The target is a PBP domain-containing protein from Chromatiaceae.

Target sequence: MIVTPLLLPKRFFPTMARASWASRRPFRRILLCLAMTGGLAHGQEVIVNSDVHLDAIDRNFARLLITMRMPQWPDKRPVTVFVLPDNNPVHESFAKRVLEVYPYQLRRTWDRQVFSGTGQAPRQVANEQEMIERVSQTAGAVGYVSSPPDTDLVKVLEVEK

Starting nanobody, numbered sequentially along the chain, as is the target: DVQLVESGGGLVQPGGSLRLSCAASGRTSGIYIMGWFRQAPGKEREFVVAILSRGYILDAVSLEGRFTISRDNAKNTVYLQINSLRPEDTAVYYCASLFRYRSSSDGGYDYTRYWGQGTLVTVSS

Co-folded model of the target and the binder:
């Protein structure tokens, strides 16, 4: 005795699969949720004006840009750096995760350069919307955002680990 | 708007110590950074050390800890303690202050620097 599992499933798995192709949207929703979660893990992005002819840099190059120690791109065009306020959560996360420094280390570097006369402080924007606007409108500009921008007005500059 | 008055310079023997003072007067509430520069004969003025309003210290790496800055907020005064003085420390020492304010034109900061008149330190045997 008795019933074999095969008697039950002879309802043509392919038939159920065919009928459920349109109803396999739960499968897509699951993948979408995973993608959304993964997006948070890859959030912060360096953005540049579209006139910047680089696609990727290493972390040390990114530090030189943001600390105002690199006044020109490799093609000799001037660099303009935009930053969020020191206490902004996006700024804190970008400094720690992308640059591997604390916000106060950036501030001290800028303050030393300004006071000693050996450099300038970056320009400050109030929020990420202004960051995108100012970077898109300023030749040679660099900034950052908390997630990949939904616009082609700026270019993402990849930071290699 | 801000006046900086240095004192404490003079002639000292090698290995000695001096304490310089810089008293700020006038519109002192806007001071962001105070600190010291020096200019040796025939050289450009160079940064020595500074202190921010919150007490963080910015120093020149080459000074090997012989120079210590401190601040008395009640007197709006910063001090420069110079230990183990060497003949190459002979210079005019200048106090400087830096004001910082928001620029209306581009959202950044503008800076204004004020200088003291300087105080001469001579290190000779």
């Amino acid at each position: 005795m008795i019933v074999t599992p095969l008697l039950l499933p002879k309802r043509f798995f392919p038939t159920m699969a065919r009928a459920s192709w349109a109803s396999r949207r739960p499968f897509r929703r699951i993948l979408l949720c995973l993608a959304m979660t993964g997006g948070l893990a890859h959030g912060q992005e360096v953005i540049v004006n579209s006139d910047v002819h680089l696609d990727a840099i290493d972390r040390n190059f990114a530090r030189l840009l943001i600390t105002m120690r690199m006044p020109q791109w490799p093609d000799k065009r001037p660099v303009t750096v935009f930053v969020l306020p020191d206490n902004n959560p996006v700024h804190e996360s970008f400094a720690k995760r992308v640059l591997e420094v604390y916000p106060y280390q950036l501030r001290r570097t800028w303050d030393r350069q300004v006071f000693s006369g050996t450099g300038q402080a970056p320009r400050q924007v109030a929020n990420e919307q202004e960051m995108i606007e100012r970077v898109s409108q300023t030749a040679g500009a660099v900034g950052y955002v908390s997630s990949p921008p939904d616009t082609d007005l700026v270019k993402v500059l990849e930071v290699e680990k | 708007d801000v006046q900086l008055v240095e004192s404490g310079g003079g002639l000292v023997q090698p290995g000695g110590s001096l304490r310089l003072s810089c008293a700020a007067s006038g519109r002192t509430s806007g001071i962001y950074i105070m600190g010291w520069f020096r200019q040796a004969p025939g050289k450009e003025r160079e940064f020595v050390v500074a202190i921010l309003s919150r007490g963080y210290i910015l120093d020149a790496v080459s000074l090997e800890g012989r120079f210590t800055i401190s601040r008395d907020n009640a007197k709006n005064t910063v001090y420069l303690q110079i230990n183990s003085l060497r003949p190459e420390d002979t210079a005019v020492y200048y106090c400087a202050s830096l004001f910082r304010y928001r620029s209306s034109s581009d959202g950044g900061y503008d800076y204004t620097r004020y200088w003291g008149q300087g105080t001469l330190v001579t290190v000779s045997s």

The structures and outcomes described here were computed with a structural model, and remain plausible predictions that no measurement has checked.

The first trial replaced arginine 54 with tyrosine in the binder's CDR2, and the design ranked level with the starting nanobody. Arg54 had made no lasting contact, and the new ring only grazed the target's Arg108 and Asp111, while the binder's Leu58 lost its packing against Arg108. The tyrosine seemed to find too little surface to matter, and the starting design remained the template, the running best on which each trial was built.

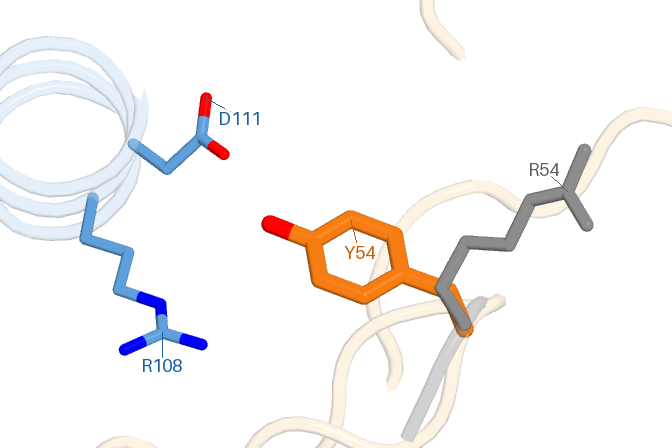
Arginine 54 to tyrosine beside the target's Arg108 and Asp111, with the old side chain in gray, the new one in orange and target residues in blue. Here and below, any dashes link polar atoms that lie close in one sampled model; the text goes by what most predictions agree on, which may be fewer bonds.

The second trial, arginine 102 to leucine in CDR3, left the ranking unchanged. The arginine had only brushed the target's Gln124, and the leucine made no steady contact at all. This position apparently contributed little with either side chain, and the template kept Arg102.

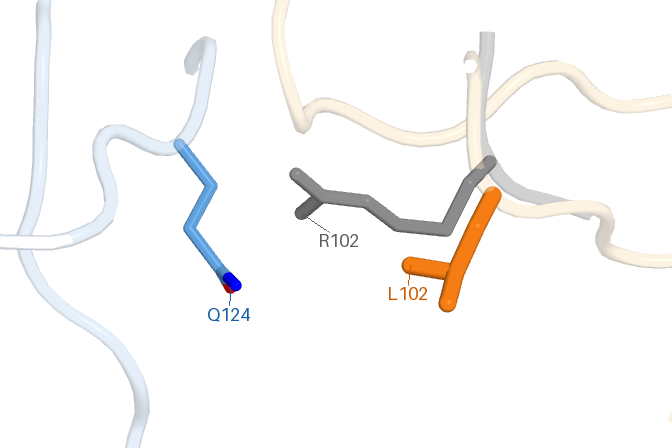
Arginine 102 to leucine, shown with the target's Gln124.

The third trial combined tyrosine 56 to aspartate in CDR2 with glycine 108 to aspartate in CDR3, and the pair was predicted to stabilize the complex. Tyr56 had had no regular partner, and Asp56 just reached the target's Arg108. The binder's Gly108 had merely skimmed the target's Gln124, whereas the aspartate packed against Arg123, formed a salt bridge with it and hydrogen-bonded to the Gln124 backbone. Elsewhere, the binder's Ile57 gained a backbone hydrogen bond to the target's Arg108, and Tyr109 settled against Gln124, although Leu58 came away from Arg112. Adding carboxylates near target arginines was a likely source of the gain, but neither replacement was tested alone. Both entered the template.

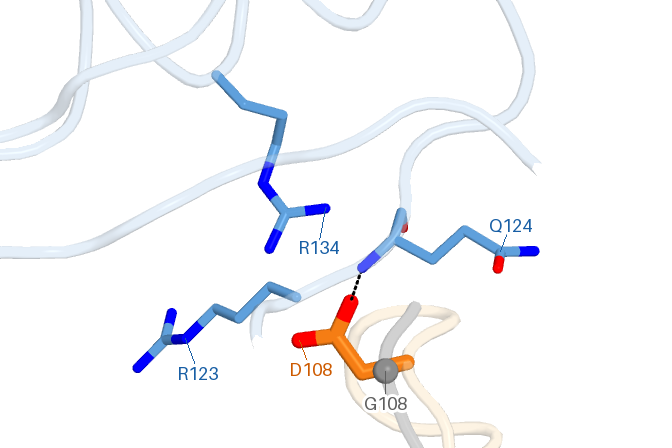
Glycine 108 to aspartate, shown with the target's Arg123, Gln124 and Arg134.

In the fourth trial, leucine 58 to tryptophan in CDR2 ranked alongside the template. Leucine had rested on the target's Arg108 and Asp111, and the larger indole reached Arg112 as well, with a shift in the pose. The binder's Asp56 and Arg100 gained salt bridges to the target's Arg108 and Asp111, respectively, but Ile33 left Asp111 and Ile57 lost its hydrogen bond. The binder's Asp108 also traded packing on Arg123 for packing on Gln124. Gains and losses seem to have cancelled, and Leu58 stayed.

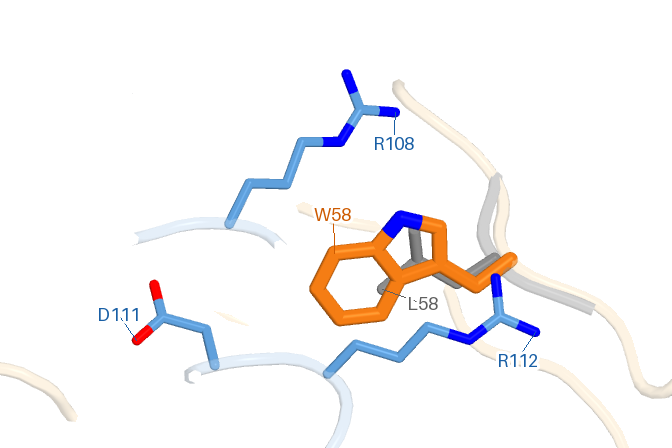
Leucine 58 to tryptophan with the target's Arg108, Asp111 and Arg112, the old binder superposed on the new pose.

For the fifth trial, isoleucine 33 to leucine in CDR1 was paired with arginine 113 to leucine in CDR3. Together they were predicted to destabilize the complex severely. Ile33 had lain against the target's Asp111 and Phe115, while Leu33 retained only Phe115. Arg113 had donated hydrogen bonds to the backbone of the target's Val114 and Phe115; leucine could pack against Phe115, but its side chain has no donor. The pose moved, and the binder's Leu58 regained Arg112. I would suspect the lost hydrogen bonds, since Ile33 had parted from Asp111 in the previous trial without a net penalty, but the two effects could not be separated. Neither replacement was kept.

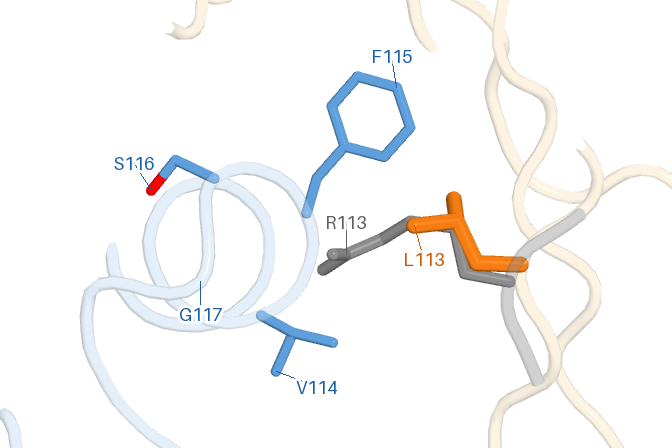
Arginine 113 to leucine, shown with the target's Val114, Phe115, Ser116 and Gly117.

The sixth trial made three replacements: tyrosine 32 to glutamate in CDR1, with leucine 98 to phenylalanine and arginine 100 to histidine in CDR3. The design ranked far lower and could not be placed reliably on the target, so there were no new contacts to read. In the template, Tyr32 packed against the target's Asp111 and hydrogen-bonded to it, Leu98 lay against Val114 and Phe115, and Arg100 sat near the like-charged Arg107. Glutamate may have been repelled by Asp111, and phenylalanine may have crowded the hydrophobic contact, outweighing any relief of repulsion by histidine. No single replacement could be blamed, and all were dropped.

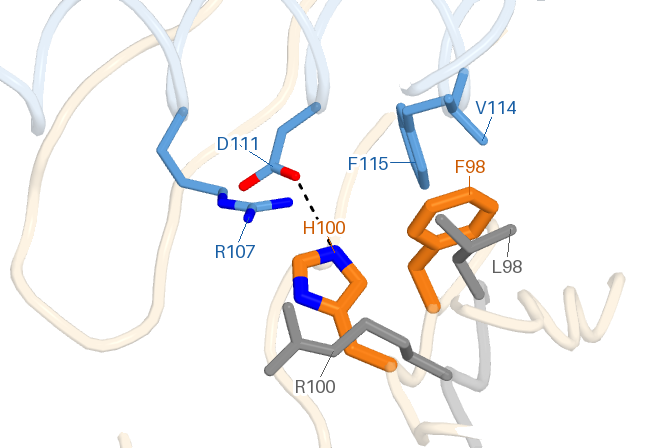
Leucine 98 to phenylalanine and arginine 100 to histidine, shown with the target's Arg107, Asp111, Val114 and Phe115.

Leucine 58 to isoleucine, in the seventh trial, made no appreciable difference to the ranking. The side chain kept its contact with the target's Arg108 and exchanged Asp111 for Arg112. Like tryptophan before it, isoleucine suggested that this stretch of helix accepted hydrophobic groups of different shapes. The template retained leucine.

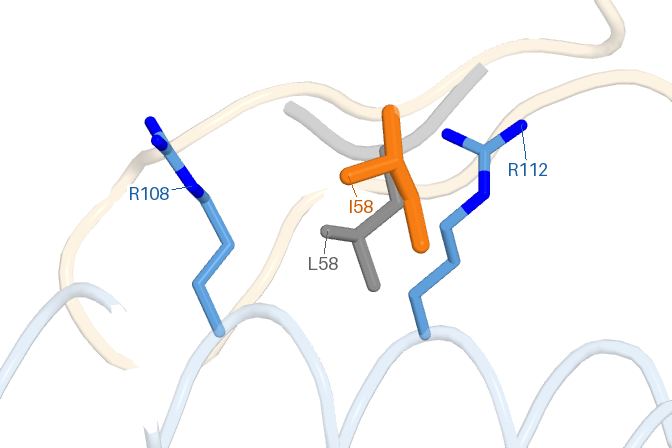
Leucine 58 to isoleucine with the target's Arg108 and Arg112, the old binder overlaid on the new pose.

The eighth trial changed leucine 52 to asparagine in CDR2 and ranked higher. In the template, Leu52 made only glancing contact with the target's Asp111, whereas asparagine hydrogen-bonded to it. An amide donor is a more natural neighbor for a carboxylate than a hydrocarbon is, which probably explained the gain. Nearby, the binder's Asp56 now packed against the target's Arg108 and Leu58 against Arg112, while in CDR3 Tyr111 lost touch with Ala121. Asn52 was carried forward.

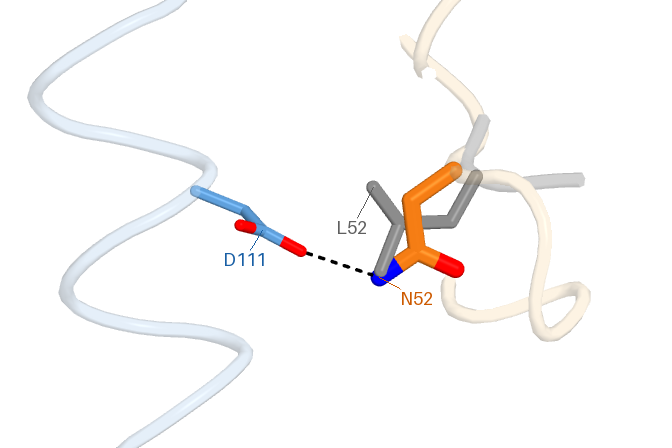
Leucine 52 to asparagine with the target's Asp111, the old binder superposed on the new pose.

In the ninth trial, aspartate 56 to isoleucine and tyrosine 111 to lysine together produced no clear change in rank. Ile56 extended the aspartate's contact with the target's Arg108 to include Arg107, but Lys111 gave up the tyrosine's packing on Val114 and found no stable partner. The pose shifted: the binder's Arg54 formed a salt bridge with the target's Asp86, and the binder's Asp108 lost one it had by then made with Arg134. Better packing in CDR2 may have offset the losses in CDR3. The template was unchanged.

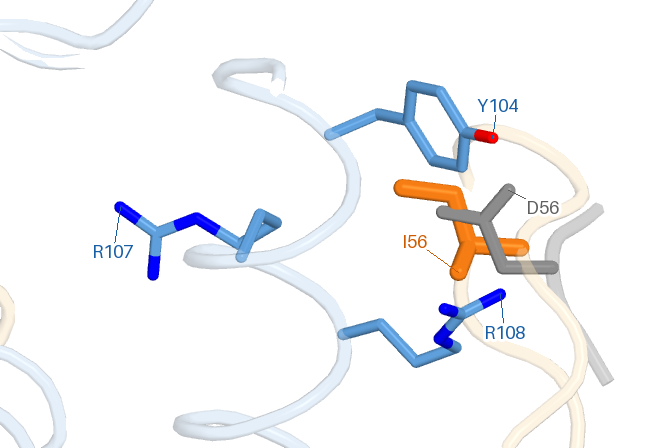
Aspartate 56 to isoleucine, shown with the target's Tyr104, Arg107 and Arg108.

With tyrosine 109 to histidine in CDR3, the tenth trial ranked about even with the template. Tyrosine had packed against the target's Gln124, which the smaller ring scarcely reached. That contact seemed dispensable, and Tyr109 remained.

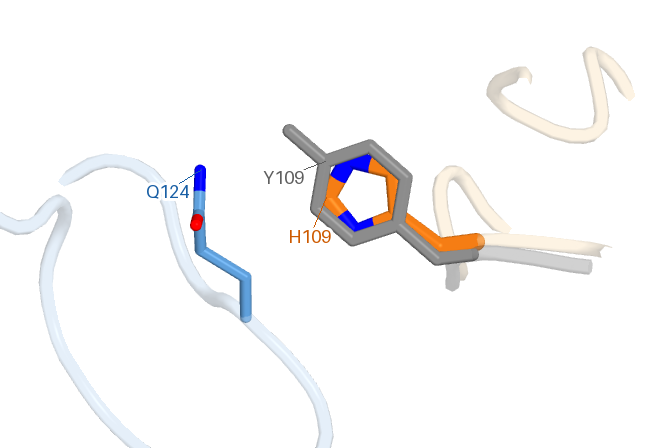
Tyrosine 109 to histidine, shown with the target's Gln124.

The eleventh trial brought together arginine 54 to tyrosine, aspartate 56 to tyrosine and aspartate 106 to threonine, a combination predicted to stabilize the complex. Arg54 had grazed the target's Tyr104, whereas Tyr54 packed against Arg107. Tyr56, a return to the starting residue, spread across the target's Tyr104, Arg107 and Arg108, where aspartate had covered only Arg108. In CDR3, Thr106 preserved the aspartate's backbone hydrogen bond to the target's Arg134.

Aromatic rings sit well against the flat guanidinium groups and aliphatic stems of arginines, so the added packing was a reasonable explanation. Yet the same two tyrosines had been present together in the first trial without benefit. Their value may have depended on the intervening replacements, or Thr106 may have contributed in a way its contacts did not show. All three joined the template.

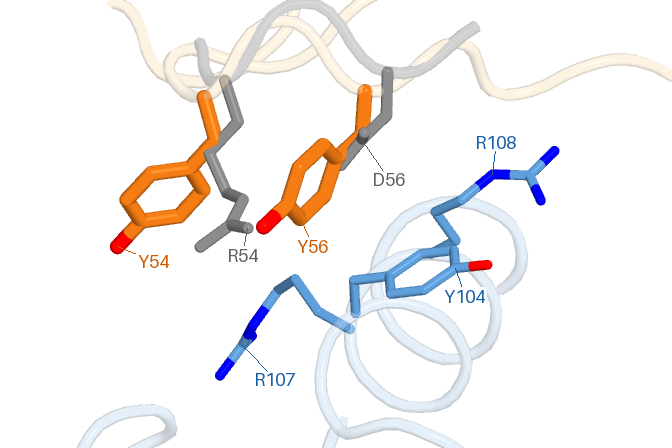
Aspartate 56 to tyrosine and arginine 54 to tyrosine, shown with the target's Tyr104, Arg107 and Arg108.

Leucine 58 to methionine and arginine 113 to lysine, tested in the twelfth trial, left the design at much the same rank. Methionine covered the target's Arg108, Asp111 and Arg112 just as leucine had. Lysine kept a hydrogen bond to the target's Phe115 backbone, but lost the arginine's bond to Val114 and its packing on Phe115. The binder's Asp108 also let go of Arg134. Set beside the fifth trial, this suggested that retaining a positively charged donor at position 113 mattered more than retaining arginine itself. Neither replacement was adopted.

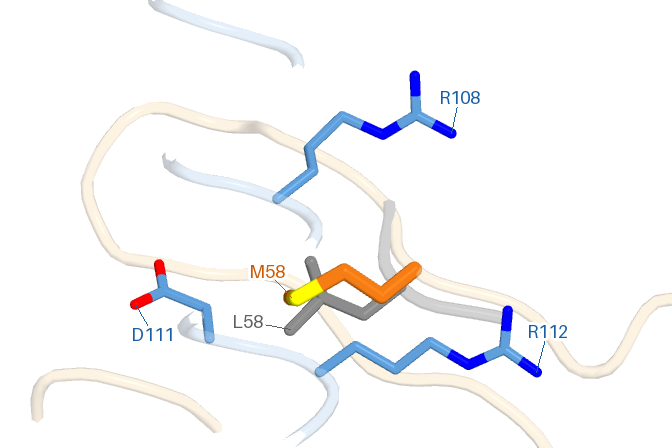
Leucine 58 to methionine, shown with the target's Arg108, Asp111 and Arg112.

The thirteenth trial, tyrosine 56 to methionine, neither raised nor lowered the ranking noticeably. Methionine lay against the same target residues, Tyr104, Arg107 and Arg108, although the binder's Ile57 lost its backbone hydrogen bond. Covering this patch apparently did not require an aromatic ring. The template kept Tyr56.

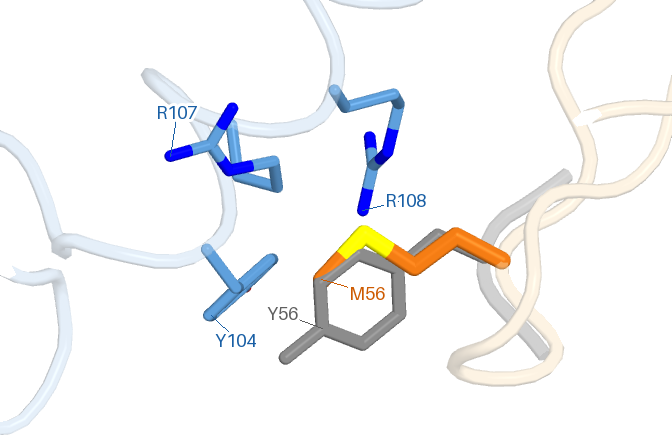
Tyrosine 56 to methionine, shown with the target's Tyr104, Arg107 and Arg108.

In the fourteenth trial, glycine 35 to proline at the end of CDR1 was predicted to destabilize the complex greatly. Glycine had been at the edge of contact with the target's Phe115, and with proline no trustworthy pose emerged. Proline adds bulk, restricts the backbone and removes its amide hydrogen, so it may have blocked the space for Phe115 or distorted the binder's strand beneath it. Gly35 was retained.

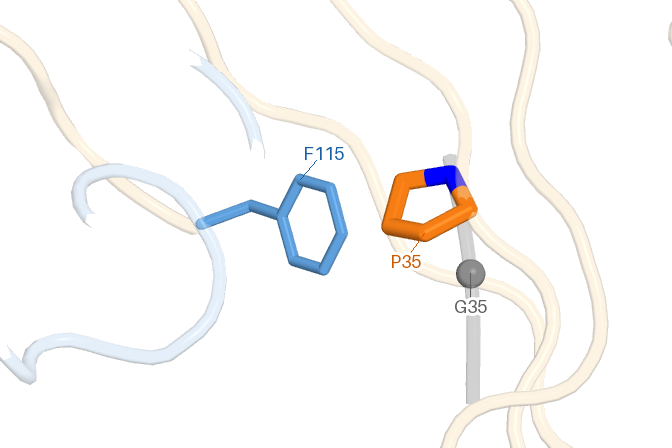
Glycine 35 to proline, shown with the target's Phe115.

The fifteenth trial paired isoleucine 57 to leucine with tyrosine 109 to phenylalanine, and ranked on a par with the template. Leu57 kept the hydrogen bond to the target's Arg108, as expected of a bond made through the binder's backbone. Phe109 brushed the target's Gln124 as lightly as the tyrosine by then did, so the hydroxyl seemed unimportant. Neither replacement was taken up.

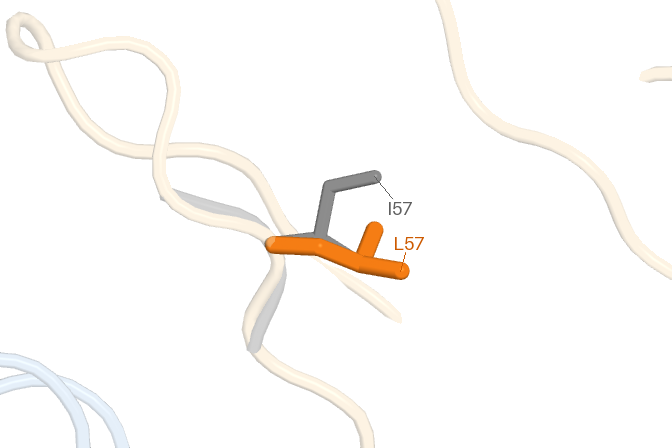
Isoleucine 57 to leucine, with no target residue near enough to be drawn.

The best design overall came from the eleventh trial. It carried Asn52, Tyr54, Thr106 and Asp108, with position 56 back at tyrosine, and it ranked far higher than the starting nanobody, with a confidently predicted interface.

Its sequence was: DVQLVESGGGLVQPGGSLRLSCAASGRTSGIYIMGWFRQAPGKEREFVVAINSYGYILDAVSLEGRFTISRDNAKNTVYLQINSLRPEDTAVYYCASLFRYRSSSTGDYDYTRYWGQGTLVTVSS

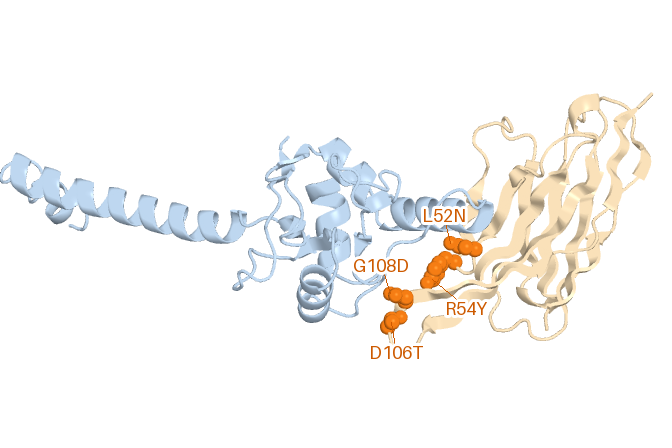
The whole final complex, with the target in pale blue, the binder in pale orange and the side chains that differ from the start as orange spheres.

Taken together, the predictions favored a binder that enclosed the target's Phe115 and its neighbors Val114 and Ser116 in a hydrophobic surface. The binder's Ile33, Ala50, Ala96 and Leu98 supplied it along with the framework residues Phe37 and Phe47, and Gly35 appeared to leave room. Around that core, the predictions favored hydrogen-bond donors: Tyr32 and Asn52 for the target's Asp111, and arginine or lysine at binder position 113 for the backbone at Phe115.

Along the target's Tyr104, Arg107, Arg108 and Arg112, the favored design laid down sizable uncharged side chains from binder positions 54, 56 and 58, with considerable freedom of shape at the last two, and its Asp59 paired with Arg108. An aspartate at binder position 108 suited the target's Arg123 and Arg134, while positions 57, 102 and 109 were indifferent to the replacements tried. The clearest thing to avoid was proline at binder position 35. On the less certain evidence of combined replacements, the predictions also argued against removing the donor at 113, enlarging Leu98, or placing an acid at 32, next to the target's Asp111.